Designing a minibinder against the phosphatase SixA

Let's begin with a tryptophan. It sits on a beta strand of our target, the phosphohistidine phosphatase SixA from Leptolyngbyaceae, in the middle of a run of hydrophobic residues, and our 70-residue minibinder is modelled right up against it. Every structure and every effect on binding here is computed, and none is measured.

Here is the target: MIKAITVDPYFEIYLVRHGLAGQFGDYEDDSRRPLTEDGQKKTRKVAQRLRDLGLHFDRIYTSPYERADQTAQILQSVLQSGHLGQSIERCEDLQPDGDRTRSIDQLSHDREAGRRVAIVGHEPDLSQLAETLVFGTVQERLVLKKAGIIGLMAPIEGELVGQCQLFWLVPPRLLMD

And here is the starting binder: MTRETKTYQPGEYRIVFETERDGDNVVLTAAMYNADGRIRAYGRRPASQAADDQIRAVLDALQRLVRESQ

Backbone model:
């Protein structure tokens, strides 16, 4: 058995903001505000670009709000092609103003080297989560557009807060042609 | 260790490319900032992982924006 070259193991976290949704205020229950038709089309194009870049997720966590859940399902549908199935888990702590500490605890428990997970949610919750993981506290420095993506490299064990590395931040416009 | 930085200002954005060299280790960074200083796009990876298409996509897109502003 030839020994592999040793590298620090890591866990990849991708934070995905839901796509373009209906007009705020037009829905009696804001959690039911869905993606627009254009929002679905752009989200699908983003997902197709991610597939072309070779990205796939082993698990997708999503806010239960309809616009986030729809985004997660588009990601699953496009990226699942040709891969063994990936699951979607709906997490109430990922909804707007959700419990960031509990979300981090869940990520901490679900880590495995070489794994990639997506977290679909809302602003400012996702950029605050990213900054907490990377900087240890909210900095209000990152701009995450709808259907945009933040990529983090995380340690597979130990503390997550302040220990992750930002390696990717991309609005959908820069991904598409 | 050396560090090379190139900064461009297409319109209201600031785009910064950095190359850090430490022996055979090379790290490429590209960032785009809004006028208010917040980060709108970012990519950072060692250049030896140039097959990392995610980072290359960001670098190529930002380089294109710079070219189009000239």
């Amino acid at each position: 058995m030839i020994k592999a070259i040793t590298v620090d193991p890591y866990f990849e976290i991708y934070l995905v903001r839901h796509g373009l949704a209906g007009q705020f205020g037009d829905y009696e229950d804001d959690s039911r505000r869905p993606l627009t038709e254009d929002g679905q089309k752009k989200t699908r194009k983003v997902a197709q670009r991610l597939r072309d870049l070779g990205l796939h997720f082993d698990r997708i966590y999503t806010s239960p709000y309809e616009r986030a859940d729809q985004t997660a399902q588009i990601l699953q549908s496009v990226l699942q092609s040709g891969h063994l199935g990936q699951s979607i888990e709906r997490c109430e702590d990922l909804q707007p103003d959700g419990d960031r500490t509990r979300s981090i605890d869940q990520l901490s428990h679900d880590r495995e080297a070489g794994r990639r997970v997506a977290i679909v949610g809302h602003e400012p919750d996702l950029s605050q989560l990213a900054e907490t993981l990377v900087f240890g506290t909210v900095q209000e420095r990152l701009v995450l557009k709808k259907a945009g993506i933040i990529g983090l490299m995380a340690p597979i064990e130990g503390e997550l807060v302040g220990q992750c590395q930002l390696f990717w931040l991309v609005p959908p416009r820069l991904l598409m042609d | 260790m050396t560090r090379e930085t190139k900064t461009y200002q297409p319109g209201e954005y600031r785009i910064v490319f950095e190359t850090e060299r430490d022996g055979d280790n090379v790290v490429l960074t590209a960032a785009m900032y809004n006028a208010d200083g917040r980060i709108r796009a970012y990519g950072r990876r060692p250049a030896s992982q140039a097959a990392d298409d995610q980072i290359r996509a960001v670098l190529d897109a930002l380089q294109r924006l710079v070219r189009e502003s000239q």

That tryptophan is the target's Trp168. The binder's helix lies across it and the neighbouring leucines, while the binder's fourth strand makes backbone hydrogen bonds with the target's Arg141, Val143, Phe167 and Leu169. Each round mutates the best design so far, which we call the parent, and is ranked against it.

Round one changes glutamine 54 to isoleucine in the binder's helix, and predicted affinity is lower. The glutamine rests against the target's Trp168 and hydrogen bonds to its Tyr14. Isoleucine keeps both the packing and a backbone hydrogen bond with Trp168, and even reaches the target's Leu55, but it has no polar group to offer the tyrosine. That bond seems to be worth more than the added hydrophobic contact, and we keep the glutamine.

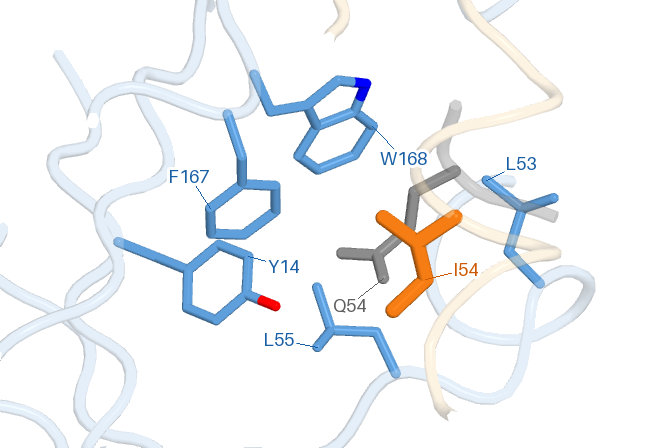
Glutamine 54 (gray) to isoleucine (orange), with target residues including Tyr14, Leu55 and Trp168 in blue. Only one of the repeated predictions is pictured each time, with dashes for its possible hydrogen bonds; the text follows the consensus of the predictions, so the two can differ.

Round two, arginine 38 to serine on the fourth strand, ranks about the same. The arginine lies along the target's Arg141 and Val143, which the short serine hardly reaches. Apparently that packing contributes little. With a tie, the parent stays.

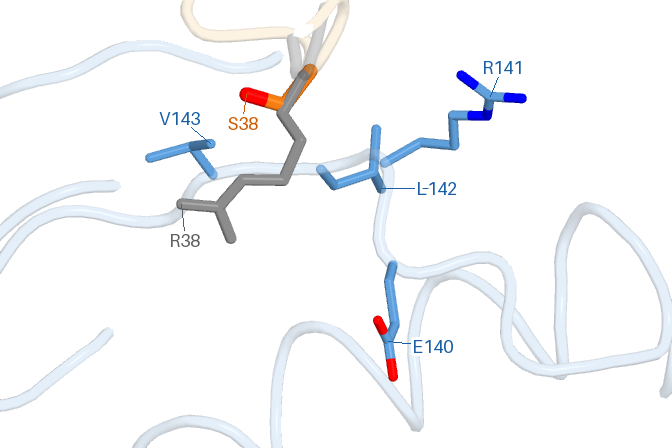
Arginine 38 to serine, beside the target's Arg141 and Val143.

Next comes aspartate 53 to glutamate in the helix, and predicted affinity is essentially unchanged. Either acid only grazes the target's Leu53, and a longer charged side chain presumably has nothing more to offer a leucine.

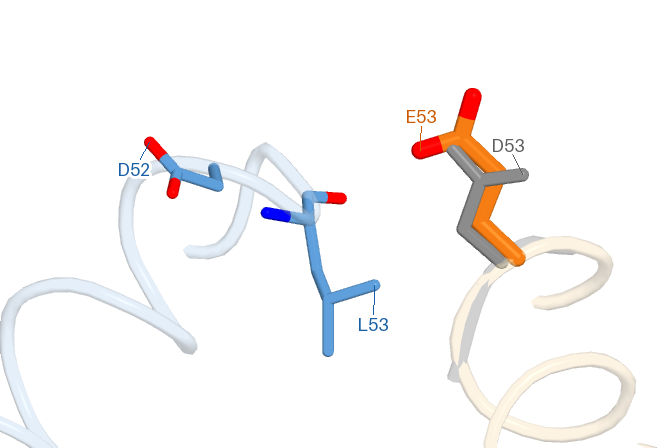
Aspartate 53 to glutamate, near the target's Asp52 and Leu53.

Round four pairs proline 10 to valine, in the first strand, with isoleucine 55 to phenylalanine, in the helix. This variant outperforms the parent in silico. Position 10 has no lasting contact with the target in either form. The binder's Ile55 leans on the target's Phe167, whereas its replacement just brushes Trp168, so the contacts don't explain the gain. Valine generally suits a strand better than proline, which might help the fold, but we can't separate the two mutations. Both go into the new parent.

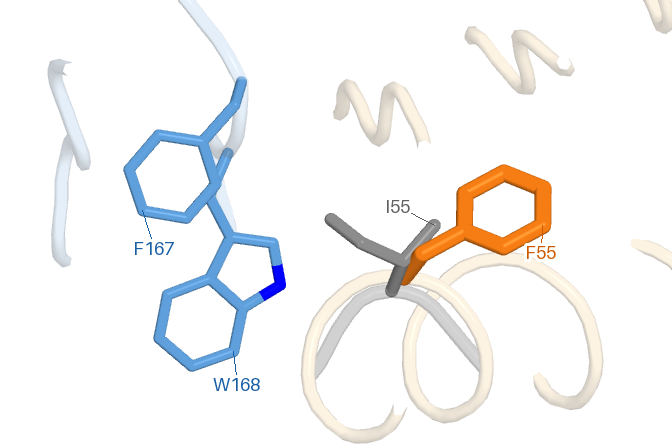
Isoleucine 55 to phenylalanine, with the target's Phe167 and Trp168.

On the fourth strand, arginine 40 to glutamate ranks level with that parent. The arginine sits close to a like charge, the target's Lys145. Glutamate removes that pairing and touches the target's Val143, while the binder's Arg38 gains hydrogen bonds to the target backbone at Glu140 and Leu142. It looks attractive, but perhaps water and flexible side chains already soften the repulsion. We stay with arginine.

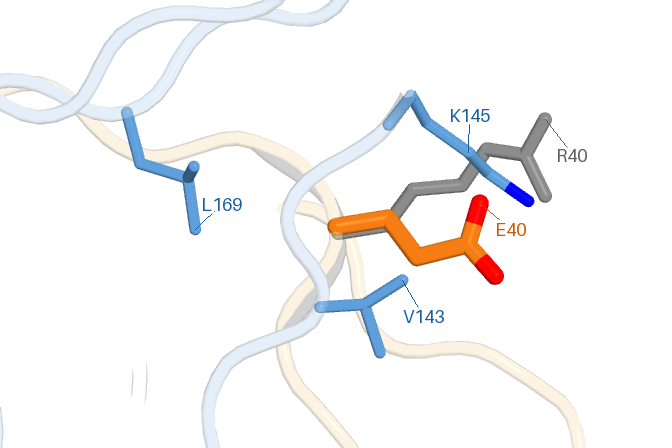
Arginine 40 to glutamate, near the target's Val143 and Lys145.

In round six, alanine 50 to glutamine in a binder loop leaves predicted affinity about where it is. A faint contact with the target's Tyr10 gives way to packing against its Arg116, with no evident benefit.

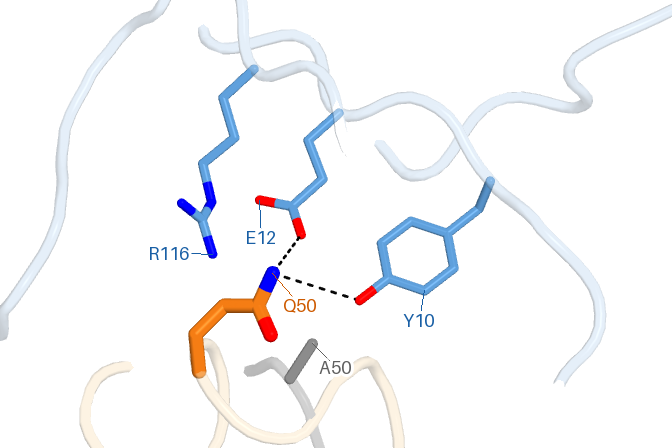
Alanine 50 to glutamine, with the target's Tyr10, Glu12 and Arg116.

Round seven combines alanine 47 to glycine in the loop with leucine 62 to glutamate in the helix, and it ranks far worse. Position 47 has no steady contact before or after. The leucine only skims the target's Leu174, but the glutamate presses against it, putting a charge by a hydrophobic side chain. The binder shifts, and its Gln54 loses its hold on the target's Tyr14 and Trp168. The charge could be responsible, or a loop loosened by glycine, or both.

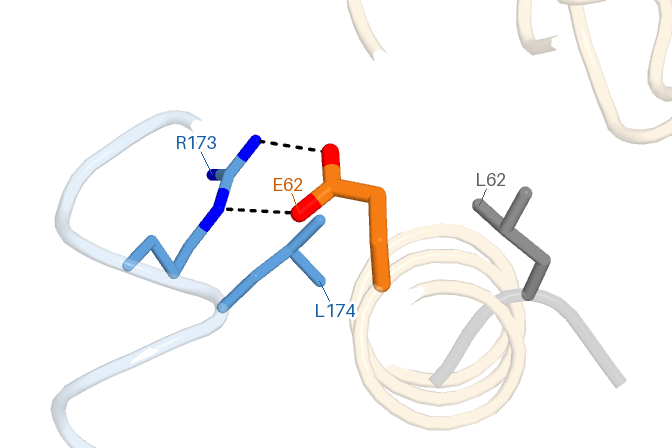
Leucine 62 to glutamate near the target's Arg173 and Leu174, with the old binder laid onto the new pose.

Further along the helix, arginine 64 to lysine makes no real difference to the ranking. Both form a salt bridge with the target's Asp177, so either positive side chain appears to serve.

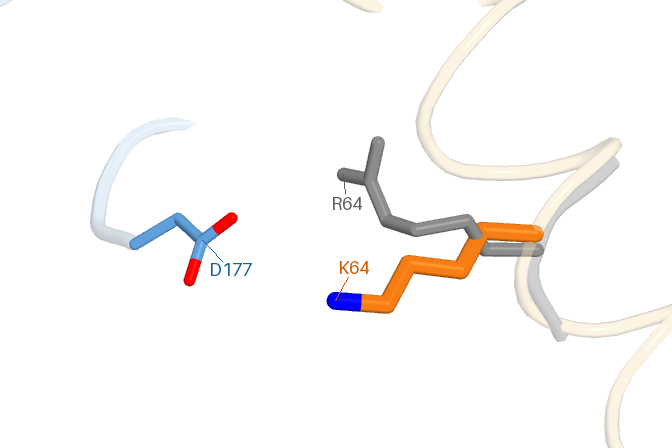
Arginine 64 to lysine, opposite the target's Asp177.

Round nine takes alanine 57 to tryptophan, also in the helix, and the variant underperforms in silico. Alanine sits against the target's Leu53. Tryptophan keeps that contact and adds the target's Trp168, Val170, Leu174 and Leu175. Why wouldn't more contact help? One reading is that the helix already lies close to the surface here, and so large a ring fits only with strain.

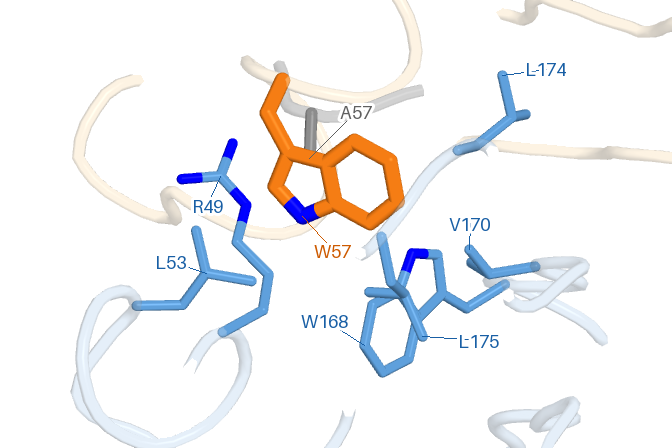
Alanine 57 to tryptophan, among the target's Leu53, Trp168, Val170, Leu174 and Leu175.

Back on the fourth strand, we have isoleucine 39 to valine together with arginine 40 to aspartate, and predicted affinity holds steady. Valine, another beta-branched residue, preserves the backbone bonds to the target's Arg141 and Val143 and the packing against its Leu142 and Leu169. Aspartate behaves as glutamate does, touching the target's Val143 while the binder's Arg38 picks up the same hydrogen bonds. Again, reversing the charge brings no visible gain.

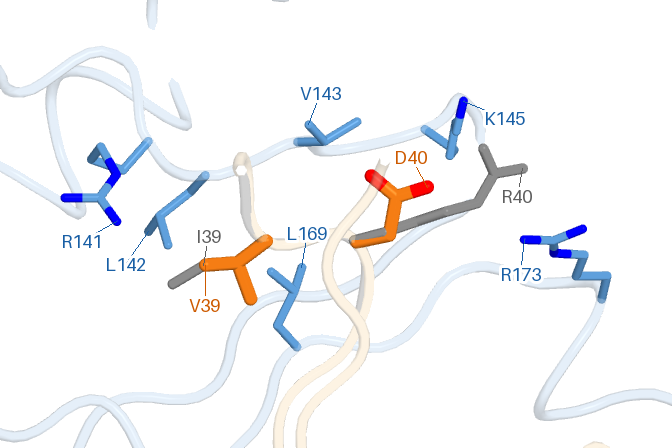
Isoleucine 39 to valine and arginine 40 to aspartate, with the target's Leu142, Val143, Lys145 and Leu169.

Round eleven, leucine 65 to tyrosine late in the helix, ranks worse. Leucine makes only glancing contact with the target's Leu174, while tyrosine engages its Pro171, Arg173 and Leu174. But the binder moves, separating its Ala57 from the target's Leu53 and its Val58 from Trp168. The new contacts at the end of the helix seem to come at the expense of those in the middle.

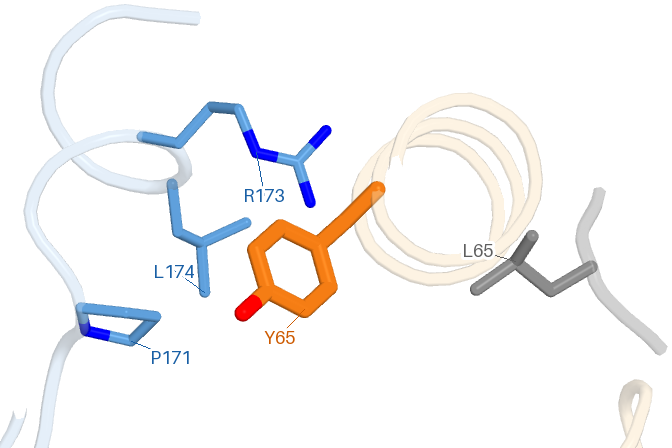
Leucine 65 to tyrosine by the target's Pro171, Arg173 and Leu174, with the old binder superimposed on the new pose.

Now take alanine 47 to leucine and alanine 50 to leucine, both in the loop. Predicted affinity is lower. Where the alanines make little or no contact, Leu47 reaches the target's Ile5 and Val7, and Leu50 meets its Arg116. Those added contacts don't account for the drop, and we can't say which mutation causes it.

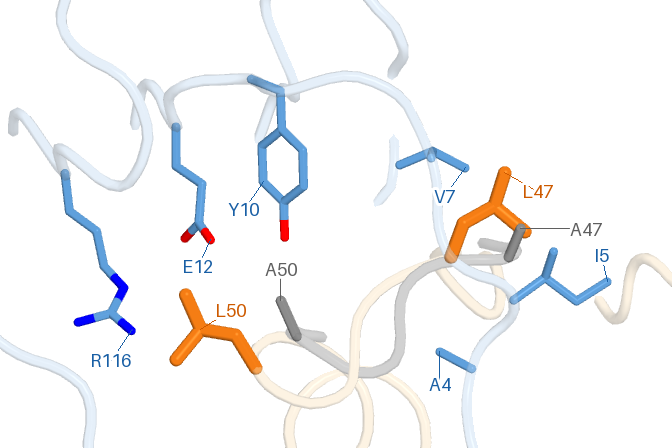
Alanines 47 and 50 to leucine, near the target's Ile5, Val7, Tyr10 and Arg116.

Round thirteen changes isoleucine 39 to threonine and tyrosine 42 to isoleucine, and the pair underperforms by a wide margin in silico. In the parent, both fourth-strand residues combine backbone hydrogen bonds with packing, Ile39 against the target's Leu142 and Leu169, and Tyr42 against its Leu166, Phe167 and Leu169. The variant can't be placed reliably on the target, so we have no new contacts to read. A more polar residue at one site and a missing ring at the other could each undermine the strand's grip.

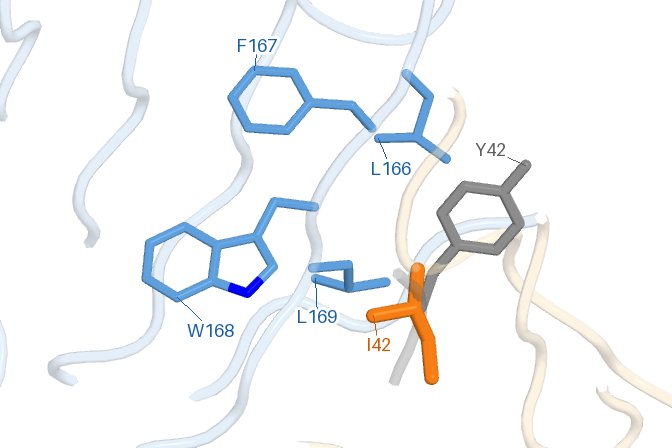
Tyrosine 42 to isoleucine by the target's Leu166, Phe167 and Leu169, with the variant laid onto the parent's pose.

Round fourteen is tyrosine 42 to asparagine alone, and it ranks far worse, again with no dependable placement. This time we can attribute the loss to one position. Asparagine could in principle make the same backbone bond to the target's Leu169, but it is small, polar and less suited to a strand. The likely lesson of both replacements is that this hydrophobic patch needs a broad ring across it.

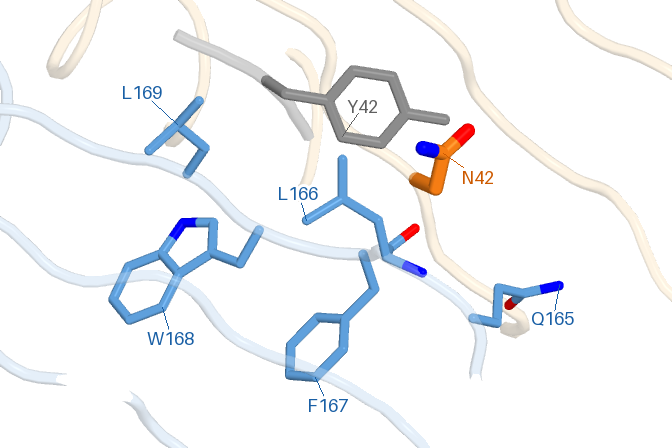
Tyrosine 42 to asparagine by the target's Leu166, Phe167 and Leu169, with the variant overlaid on the parent's pose.

With aspartate 53 to proline, near the start of the helix, predicted affinity is higher. Proline settles against the target's Leu53, which aspartate scarcely touches. The binder's Glu20, Asp22 and Val27 also gain contact with the target's Ile2, although its Val58 comes away from Trp168. Since glutamate here changes little, the benefit may come from proline's nonpolar, rigid ring, which often fits well in a helix's first turn. This becomes the parent.

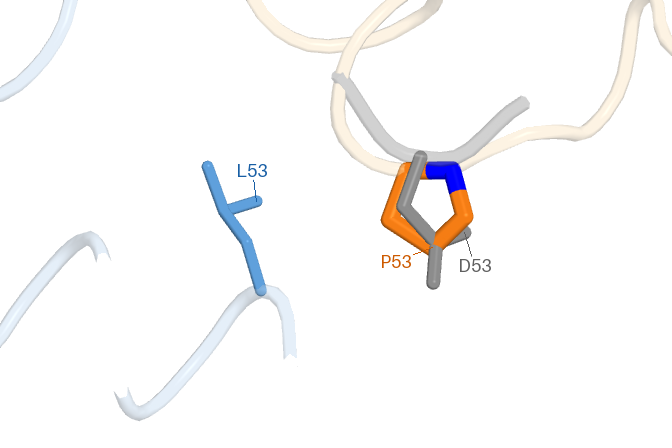
Aspartate 53 to proline, beside the target's Leu53.

Round sixteen, alanine 61 to serine in the helix, ranks about the same. Both small side chains fit against the target's Leu174. The binder's Asp22 and Val27 lose touch with the target's Ile2, which suggests those contacts matter little. The alanine stays.

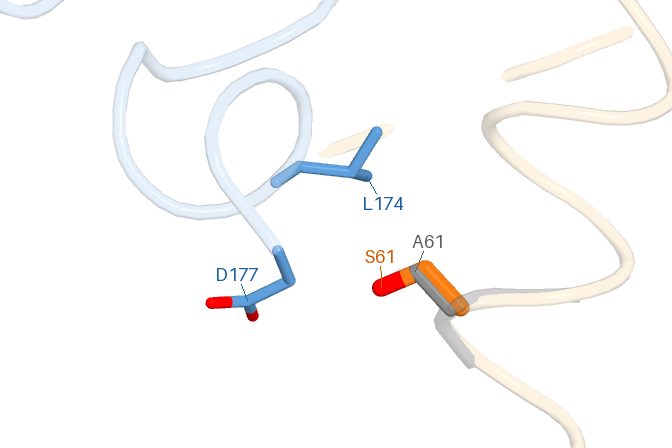
Alanine 61 to serine, with the target's Leu174 and Asp177.

So the best design of the series is the one from round fifteen, carrying proline 10 to valine, isoleucine 55 to phenylalanine and aspartate 53 to proline. It ranks far better than the start, and its interface is predicted with confidence.

Here is its sequence: MTRETKTYQVGEYRIVFETERDGDNVVLTAAMYNADGRIRAYGRRPASQAADPQFRAVLDALQRLVRESQ

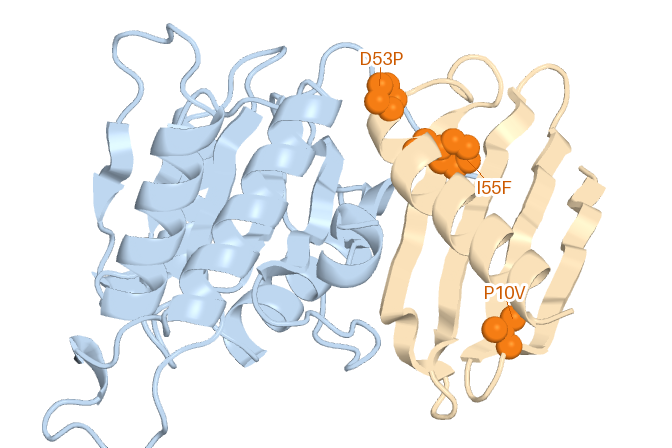
The whole final complex, with the target in pale blue, the binder in pale orange and the side chains that differ from the start as orange spheres.

What, then, does SixA want from a binder? The predictions favor a strand that pairs with the target's backbone, with an aromatic Tyr42 covering the target's Leu166, Phe167 and Leu169, and a branched hydrophobic residue, isoleucine or valine, at binder position 39. In the helix, they favor proline at 53, glutamine at 54 to link the target's Tyr14 and Trp168, and small residues at 57 and 61. The binder's Val10 and Phe55 are supported only as a pair, and its positions 38, 40 and 64 tolerate the substitutions tried.

The predictions argue against giving up the ring at binder position 42 or the polar group at 54, against large aromatics at 57 or 65, and against two combinations: leucines at 47 and 50, and glycine at 47 with glutamate at 62. On this target, added bulk tends to bring more contact without higher predicted affinity, so the better prospect is to keep the strand paired and the helix seated over that tryptophan.